The target is GreA from Lactobacillaceae, a transcription elongation factor that helps stalled RNA polymerase resume transcription. The site combines hydrophobic side chains, acidic loops and a stretch of small residues leading into a helix.

Target sequence: MEPYFNKITKAGYQKIKDEINQLENDRPIKIKSLADARALGDLSENAEYSAAKRDLRHLESRLRFLRKELQYSKIYTPSDNDNVEVGKYVTFEFLDDKSTETYQIVGTPEVDIDDGKISIASPIGAALLNHHTGEIVTIQAPNLTYQVKIKEIKV

The starting design is a helical, 63-residue minibinder: ESAREFAERVVKTSRKKGASKPAIIRRLLIAHYAYLSNNDFESEEEEEEAIKTFEEIIKEVKQ

In silico complex, binder last:
């Protein structure tokens, strides 16, 4: 059975790699902090040891998460065409109030609402996928259905 | 940043921009998905609490 790959942008892939590298550089430091804390009070209550253990556990959990994200991700370069896909900047109009917004469609690991990046797997991203300029698309979110008109698609 | 702090920031920012109630709700739905995608929850209980928080704030905006 072929592995399933999530499409992400080149920038998103590199960002994940950079965070993994940073965590790998931090890990020996966290291991030393745990060892030092253990030496301070190995036979008594030790809040410093508990905190250091938690810190290392969080780092290792984050590493496992990011490595898995990278393992199942594939860099995708969008074509310069009239089709919504990963990497595209899509401008659309909400039909209910005529407001417009622009988002970049990205892979789930790259999502950043403050930077205007929405996941292809989100309700809005999935509804927009493979549609074209001028189309009206219905988005079914958990507690709301609404419509948008695609106004512009750019690389 | 907690789920509540993030969701409340989205509401506050949207209101500053003059967003309508429907626009705020749409932005909260997008933010909800983003928060779940960006956070590495330690337990299912932590994740469920975040989901419940977003649902509560969306309901409050609808009222």

All structures and changes in binding described here are predictions, not measurements.

The first mutant combines Arg9 to Leu, Ile25 to Tyr and Arg26 to Leu. Arg9, in helix 1, pairs with target Asp114. In helix 2, Ile25 grazes target Leu144, while Arg26 lies against target Phe94 and Tyr146, forms salt bridges with Asp96 and Asp97, and hydrogen-bonds to Ser99. Taken together, the substitutions are predicted to disfavor binding. Tyr25 bonds to the backbone of target Pro142 and Leu26 finds hydrophobic partners, but these probably cannot repay the lost salt bridges.

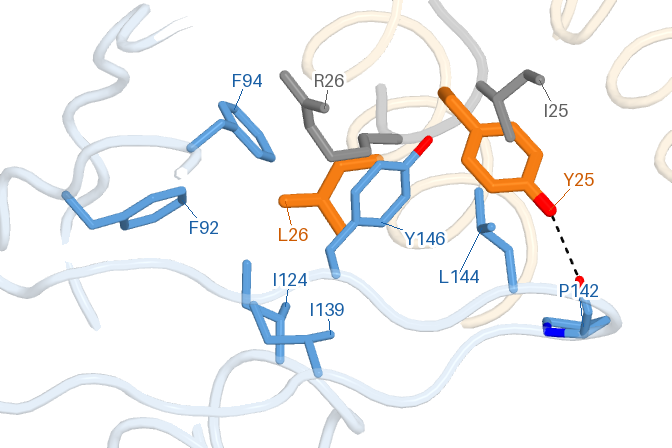
Arg26 to Leu and Ile25 to Tyr, with old side chains gray, new ones orange, and target residues including Phe94, Pro142 and Tyr146 blue. Throughout, dashed lines are the polar contacts of just the one model drawn; the text goes by what most predictions agree on, which may be fewer bonds.

His32 to Arg changes a helix 2 residue with no lasting target contact. The predicted outcome is a gain in binding, making this the running best. Arg32 only brushes target Pro142, and the backbone of binder Asn38 gains a hydrogen bond to target Arg62, so the contacts offer only a partial explanation.

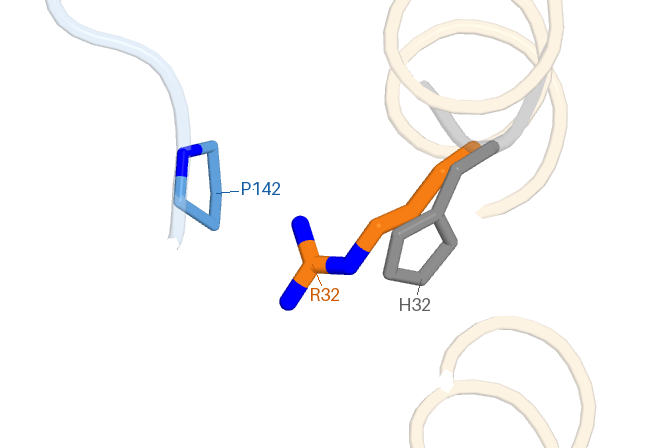
His32 to Arg beside target Pro142.

Next come Tyr33 to Trp, Asn38 to Gln and Glu55 to Asn. Tyr33 covers target Ser119, Ala121, Ser122 and Pro123, Asn38 makes that backbone bond, and Glu55, in helix 3, has no regular partner. Modelled binding is improved, and all three are carried forward. Trp33 extends its coverage to target Thr108, Gln38 bonds to that residue's backbone, and Asn55 skims target Asn143. Greater reach at 33 and 38 plausibly helps, though neither is tested alone.

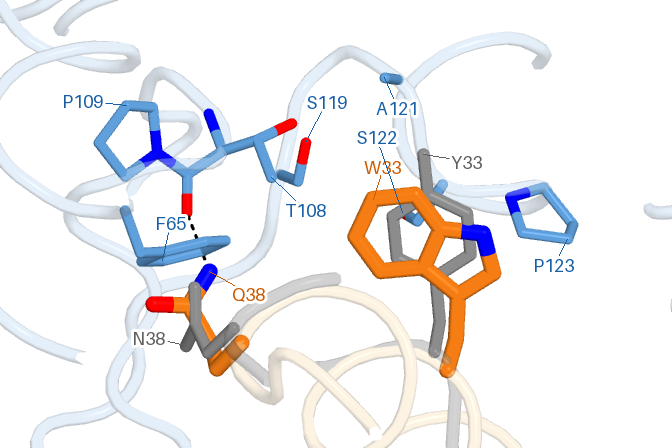
Tyr33 to Trp and Asn38 to Gln near target Thr108, Ser119 and Pro123.

Arg32 to Tyr replaces a side chain that now hydrogen-bonds to target Asn143. The model suggests that this hinders recognition of the target. Tyr32 only grazes target Pro142, so losing the polar contact is a likely cause.

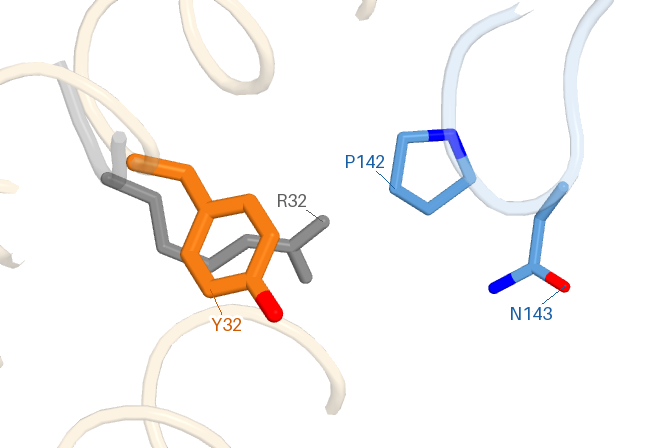
Arg32 to Tyr beside target Pro142 and Asn143.

Ser37 to Asn and Gln38 to Trp alter the end of helix 2, where Ser37 lightly contacts target Phe65, Glu69 and Thr108, and Gln38 bonds to the Thr108 backbone. This mutant is predicted to engage the target far less strongly than the running best. Trp38 spreads across target Arg62, Phe65, Leu66, Glu69 and Pro109 but gives up the hydrogen bond. Bulk may be a poor trade for a well-placed amide, although Asn37 could contribute.

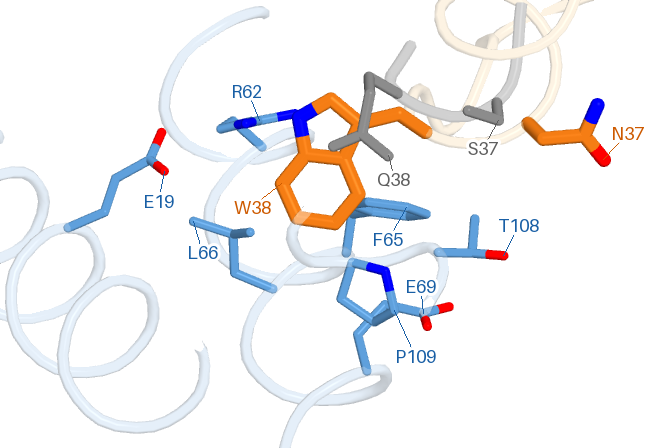
Gln38 to Trp and Ser37 to Asn near target Arg62, Phe65 and Thr108.

Phe6 to Leu, Arg9 to Met and Ala31 to Glu all face one target loop: Phe6 rests on its Ile113, Ala31 brushes that residue, and Arg9 pairs with its Asp114. Together they appear binding-neutral in the model and are not kept. Leu6 and Met9 disengage, while Glu31 meets Ile113 close to the like-charged Asp114. Binder Arg27 switches its salt bridge from target Glu101 to Asp114, which may compensate.

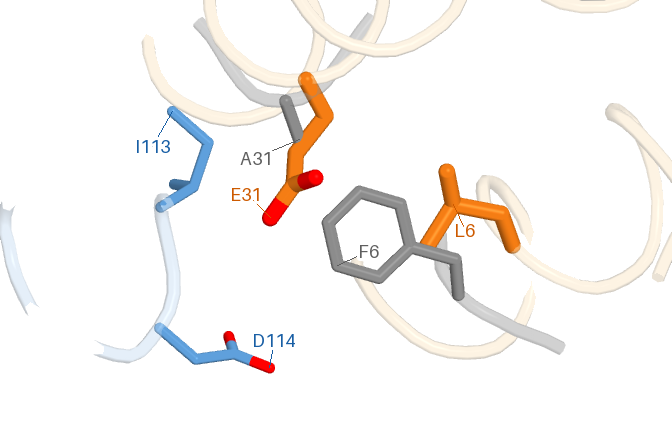
Ala31 to Glu and Phe6 to Leu beside target Ile113 and Asp114.

Pro22 to Glu changes a residue early in helix 2 that skims target Asp96 and Asp97. The computed outcome is no real change in binding, so the running best stands. Glu22 sits near the negative Asp97, apparently at little net cost.

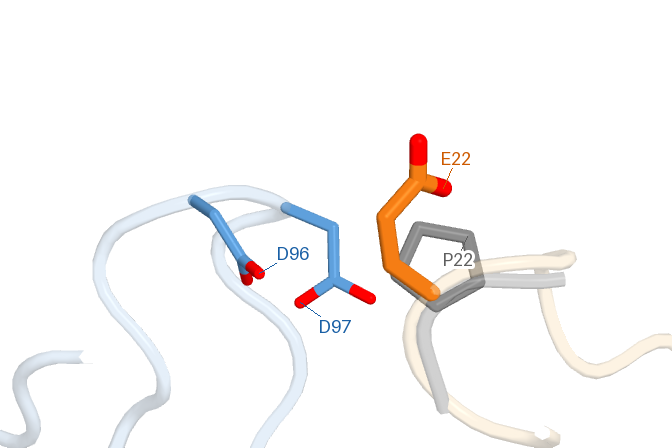
Pro22 to Glu beside target Asp96 and Asp97.

Pro22 to Glu is then paired with Leu29 to Ala, which trims a side chain resting on target Leu144. Predicted binding is improved, and both are kept. Ala29 hardly reaches Leu144, but binder Ile25 now settles against it, Arg32 bonds to the backbone of target Pro142, and Glu22 lies against target Asp96. Since Glu22 alone is neutral, the gain points to Ala29 or the pairing. A smaller side chain may let its neighbors seat better.

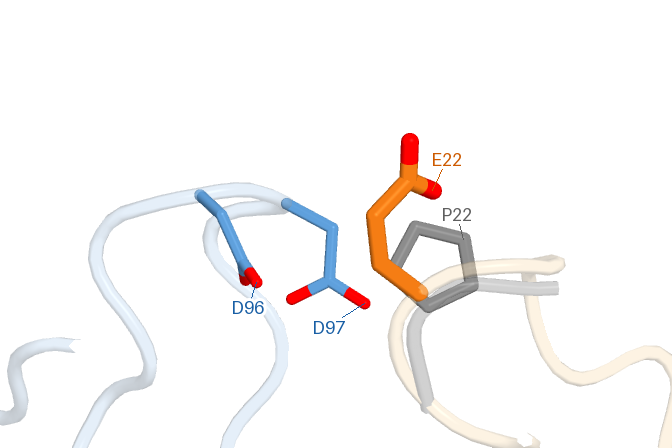
Pro22 to Glu, in the double mutant, with target Asp96 and Asp97.

Now consider Arg26 to Tyr, Ala34 to Ser and Asn55 to Gln. Arg26 holds the target's Asp96 and Asp97, Ala34 sits against target Ile113, and Asn55 skims target Asn143. The model suggests that the combination hinders recognition. Tyr26 retains the hydrophobic contacts and hydrogen-bonds to Asp96, but cannot form salt bridges. That is a likely cost, alongside looser contact at 34 and 55.

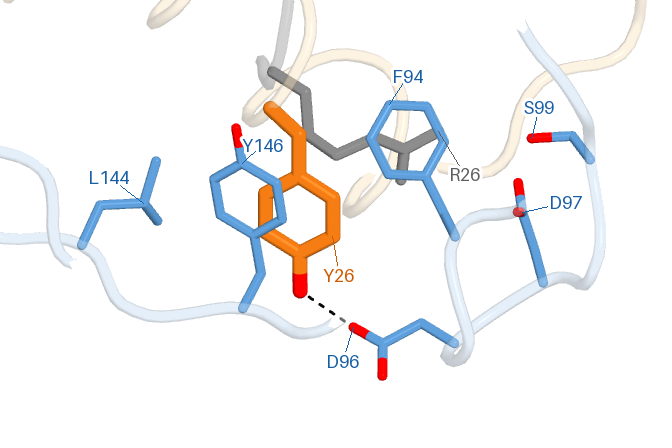
Arg26 to Tyr among target Phe94, Asp96, Asp97 and Tyr146.

Another mutant carries Arg32 to Lys, Trp33 to His and Ser37 to Thr. Arg32 bonds to target Pro142, Trp33 spans the patch between target Thr108 and Pro123, and Ser37 is peripheral. It is expected to engage the target less strongly than the running best. Lys32 bonds to target Asn143 and Thr37 meets Thr108, but His33 covers only target Ser122 and Pro123. The smaller ring is a reasonable suspect.

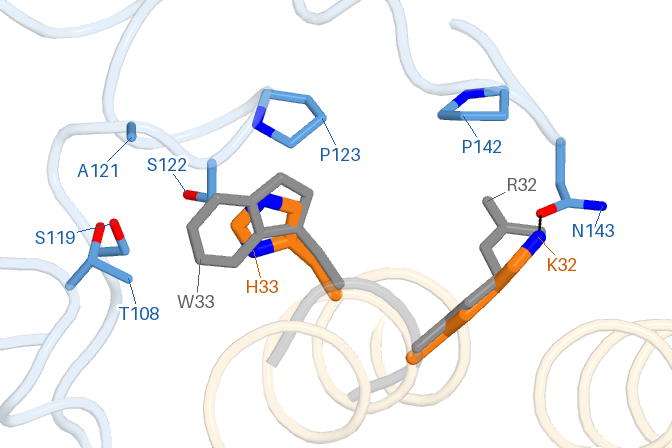
Trp33 to His and Arg32 to Lys near target Ser122, Pro123 and Asn143.

Arg32 to Tyr returns, with the arginine now lying against target Pro142 and bonding to its backbone. Taken on its own, the substitution is predicted to disfavor binding strongly. Tyr32 still rests on the proline but makes no hydrogen bond, suggesting that a ring cannot replace the flexible, positively charged donor.

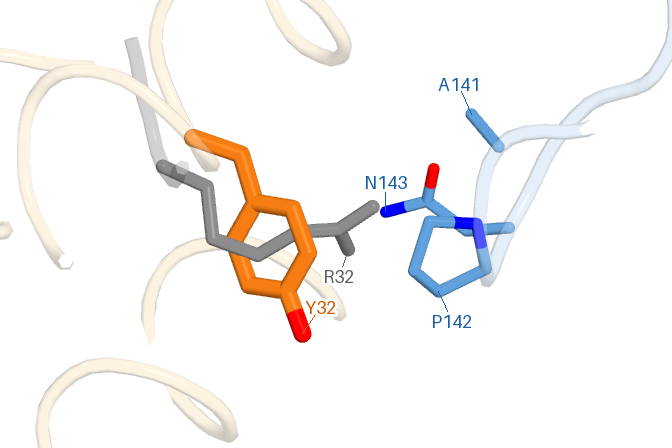
Arg32 to Tyr beside target Ala141, Pro142 and Asn143.

Glu22 to Asp shortens a side chain touching target Asp96, and Ala29 to Phe enlarges one just reaching target Leu144. The predicted outcome is a loss of binding. Asp22 largely withdraws, and Phe29 presses on target Asn143 and Leu144 while binder Ile25 and Arg32 lose their contacts with that loop. This fits the idea that bulk at 29 props the surfaces apart.

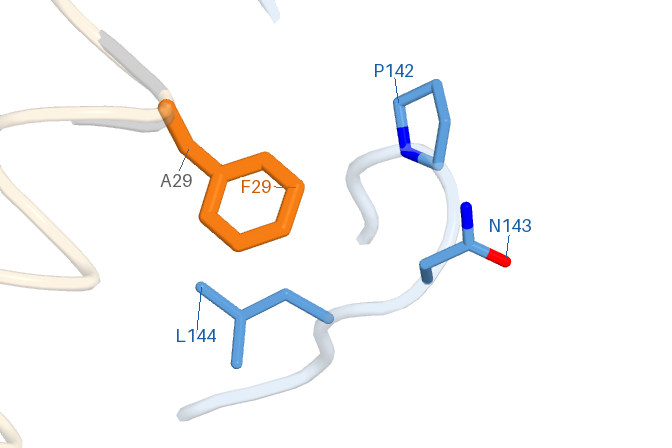
Ala29 to Phe beside target Pro142, Asn143 and Leu144.

Arg26 to Asn, Arg32 to Lys and Asn55 to Asp change the residues facing the target's aspartate pair, Pro142 and Asn143, respectively. Computed binding is greatly impaired. Asn26 still touches target Phe94 and Tyr146 but lacks the salt bridges and the bond to Ser99, while Lys32 and Asp55 find no stable partners. Losing both arginines' polar contacts probably explains the size of the drop.

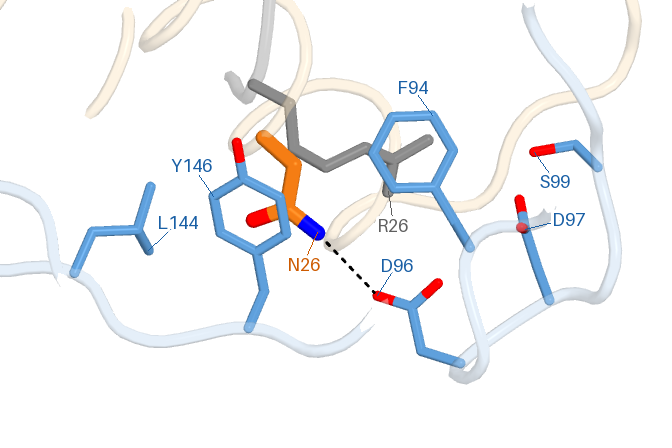
Arg26 to Asn among target Phe94, Asp96, Asp97 and Ser99.

Arg27 to Trp replaces the salt-bridge partner of target Glu101. The model suggests that this hinders recognition. Trp27 lies against target Glu101 and Tyr103, and binder Ala34 loses target Ile113. The charge pair seems worth more than the added aromatic surface.

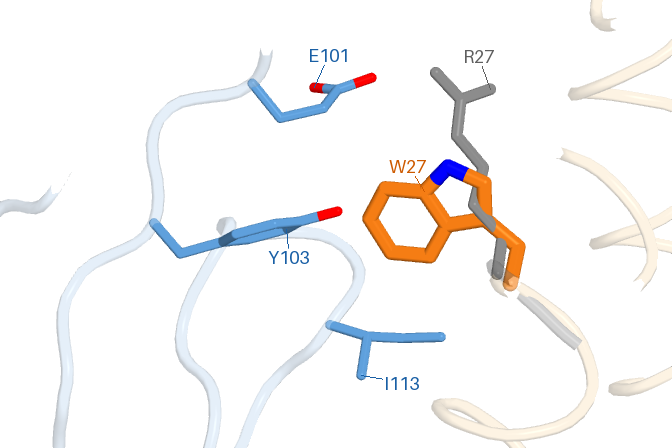
Arg27 to Trp near target Glu101, Tyr103 and Ile113.

Ile30 to Met comes with Arg32 to Lys and Glu42 to Ile. Ile30 contacts target Ile124, Arg32 holds target Pro142, and the loop residue Glu42 grazes target His58. This mutant is predicted to engage the target about as strongly as the running best, and is not kept. Met30 shifts to target Phe94 and Tyr103, Ile42 has no partner, and binder Lys32 and Lys62 bond to target Asn143. The new contacts may balance those lost.

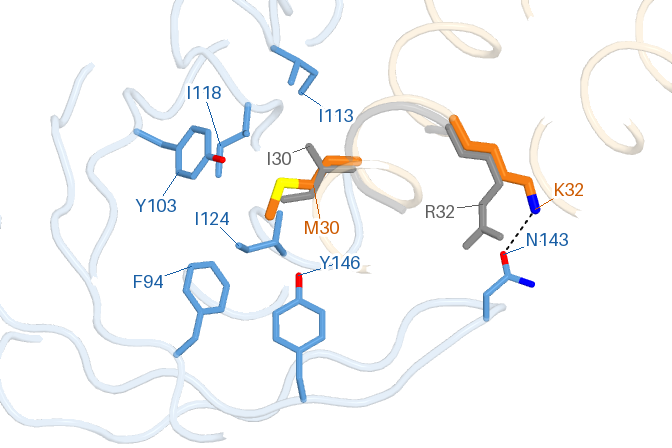
Ile30 to Met and Arg32 to Lys near target Phe94, Tyr103, Ile124 and Asn143.

Ser2 to Thr, Lys17 to Glu and Glu42 to Asp involve just the light contact between Glu42 and target His58. Together they appear binding-neutral in the model, leaving the running best unchanged. None of the new side chains consistently reaches the target, which probably explains why.

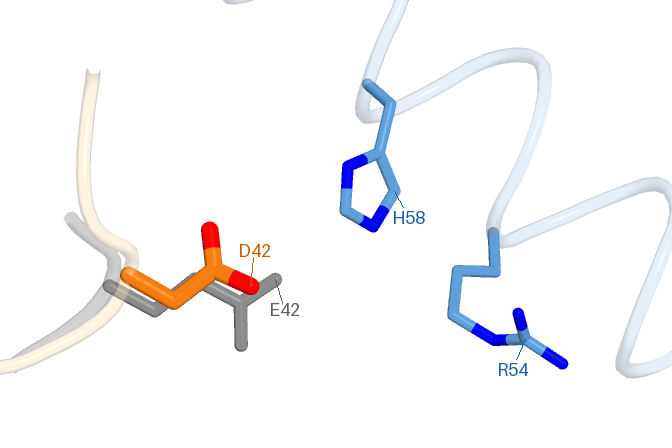
Glu42 to Asp near target Arg54 and His58.

Ala29 to Ile, Trp33 to Thr and Gln38 to Ile replace the residues facing target Leu144, the Pro123 patch and the Thr108 backbone. The predicted outcome is a large loss of binding. Thr33 retains only target Ser122, Ile38 trades hydrogen bonds for contact with target Val111, and Ile29 meets Leu144 as binder Ile25 loses it. Any of these could contribute, and three beta-branched residues may also strain the helix.

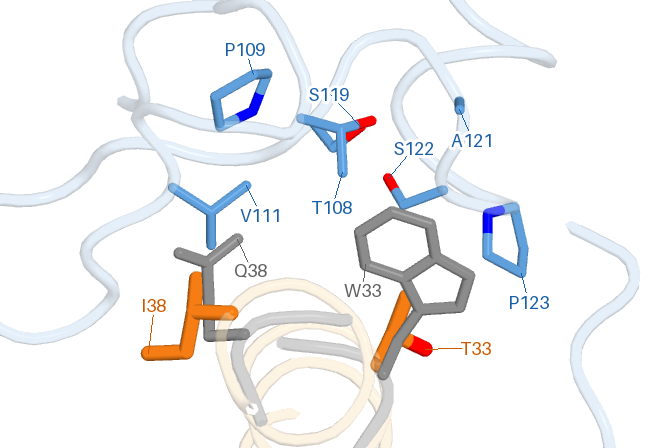
Trp33 to Thr and Gln38 to Ile near target Thr108, Val111 and Ser122.

The best design overall is the eighth mutant, carrying Pro22 to Glu, Leu29 to Ala, His32 to Arg, Tyr33 to Trp, Asn38 to Gln and Glu55 to Asn. It is predicted to bind far better than the start, with a confidently modelled interface.

Its sequence: ESAREFAERVVKTSRKKGASKEAIIRRLAIARWAYLSQNDFESEEEEEEAIKTFNEIIKEVKQ

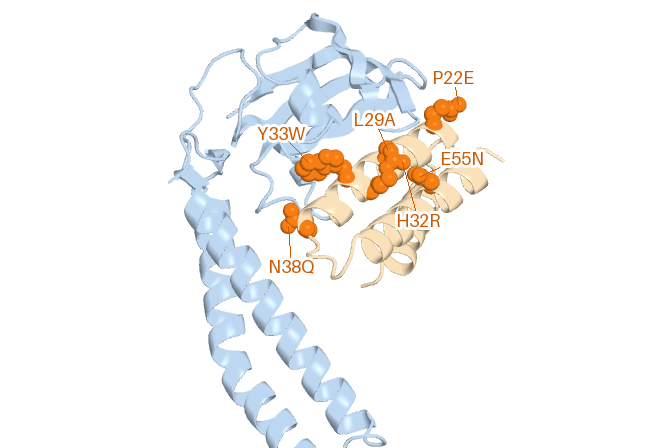
The final complex, with the target pale blue, the binder pale orange and side chains that differ from the start as orange spheres.

For this target, the predictions favor an interface carried by helix 2. They favor arginine at 26, against the target's Asp96, Asp97 and neighboring aromatics, and at 27, opposite its Glu101. Position 32 suits a long, positive hydrogen-bond donor for the target's Pro142 loop, preferably arginine, though lysine is tolerated in one combination. On evidence from combined substitutions, they also favor a small residue at 29, a hydrophobic one at 30, a broad ring at 33 and glutamine at 38. The helix 1 contacts from Phe6 and Arg9 look more negotiable. The predictions argue against swapping the helix 2 arginines for neutral side chains, shrinking 33, or putting hydrophobic bulk at 29 or 38, even when the new residue touches more of the target.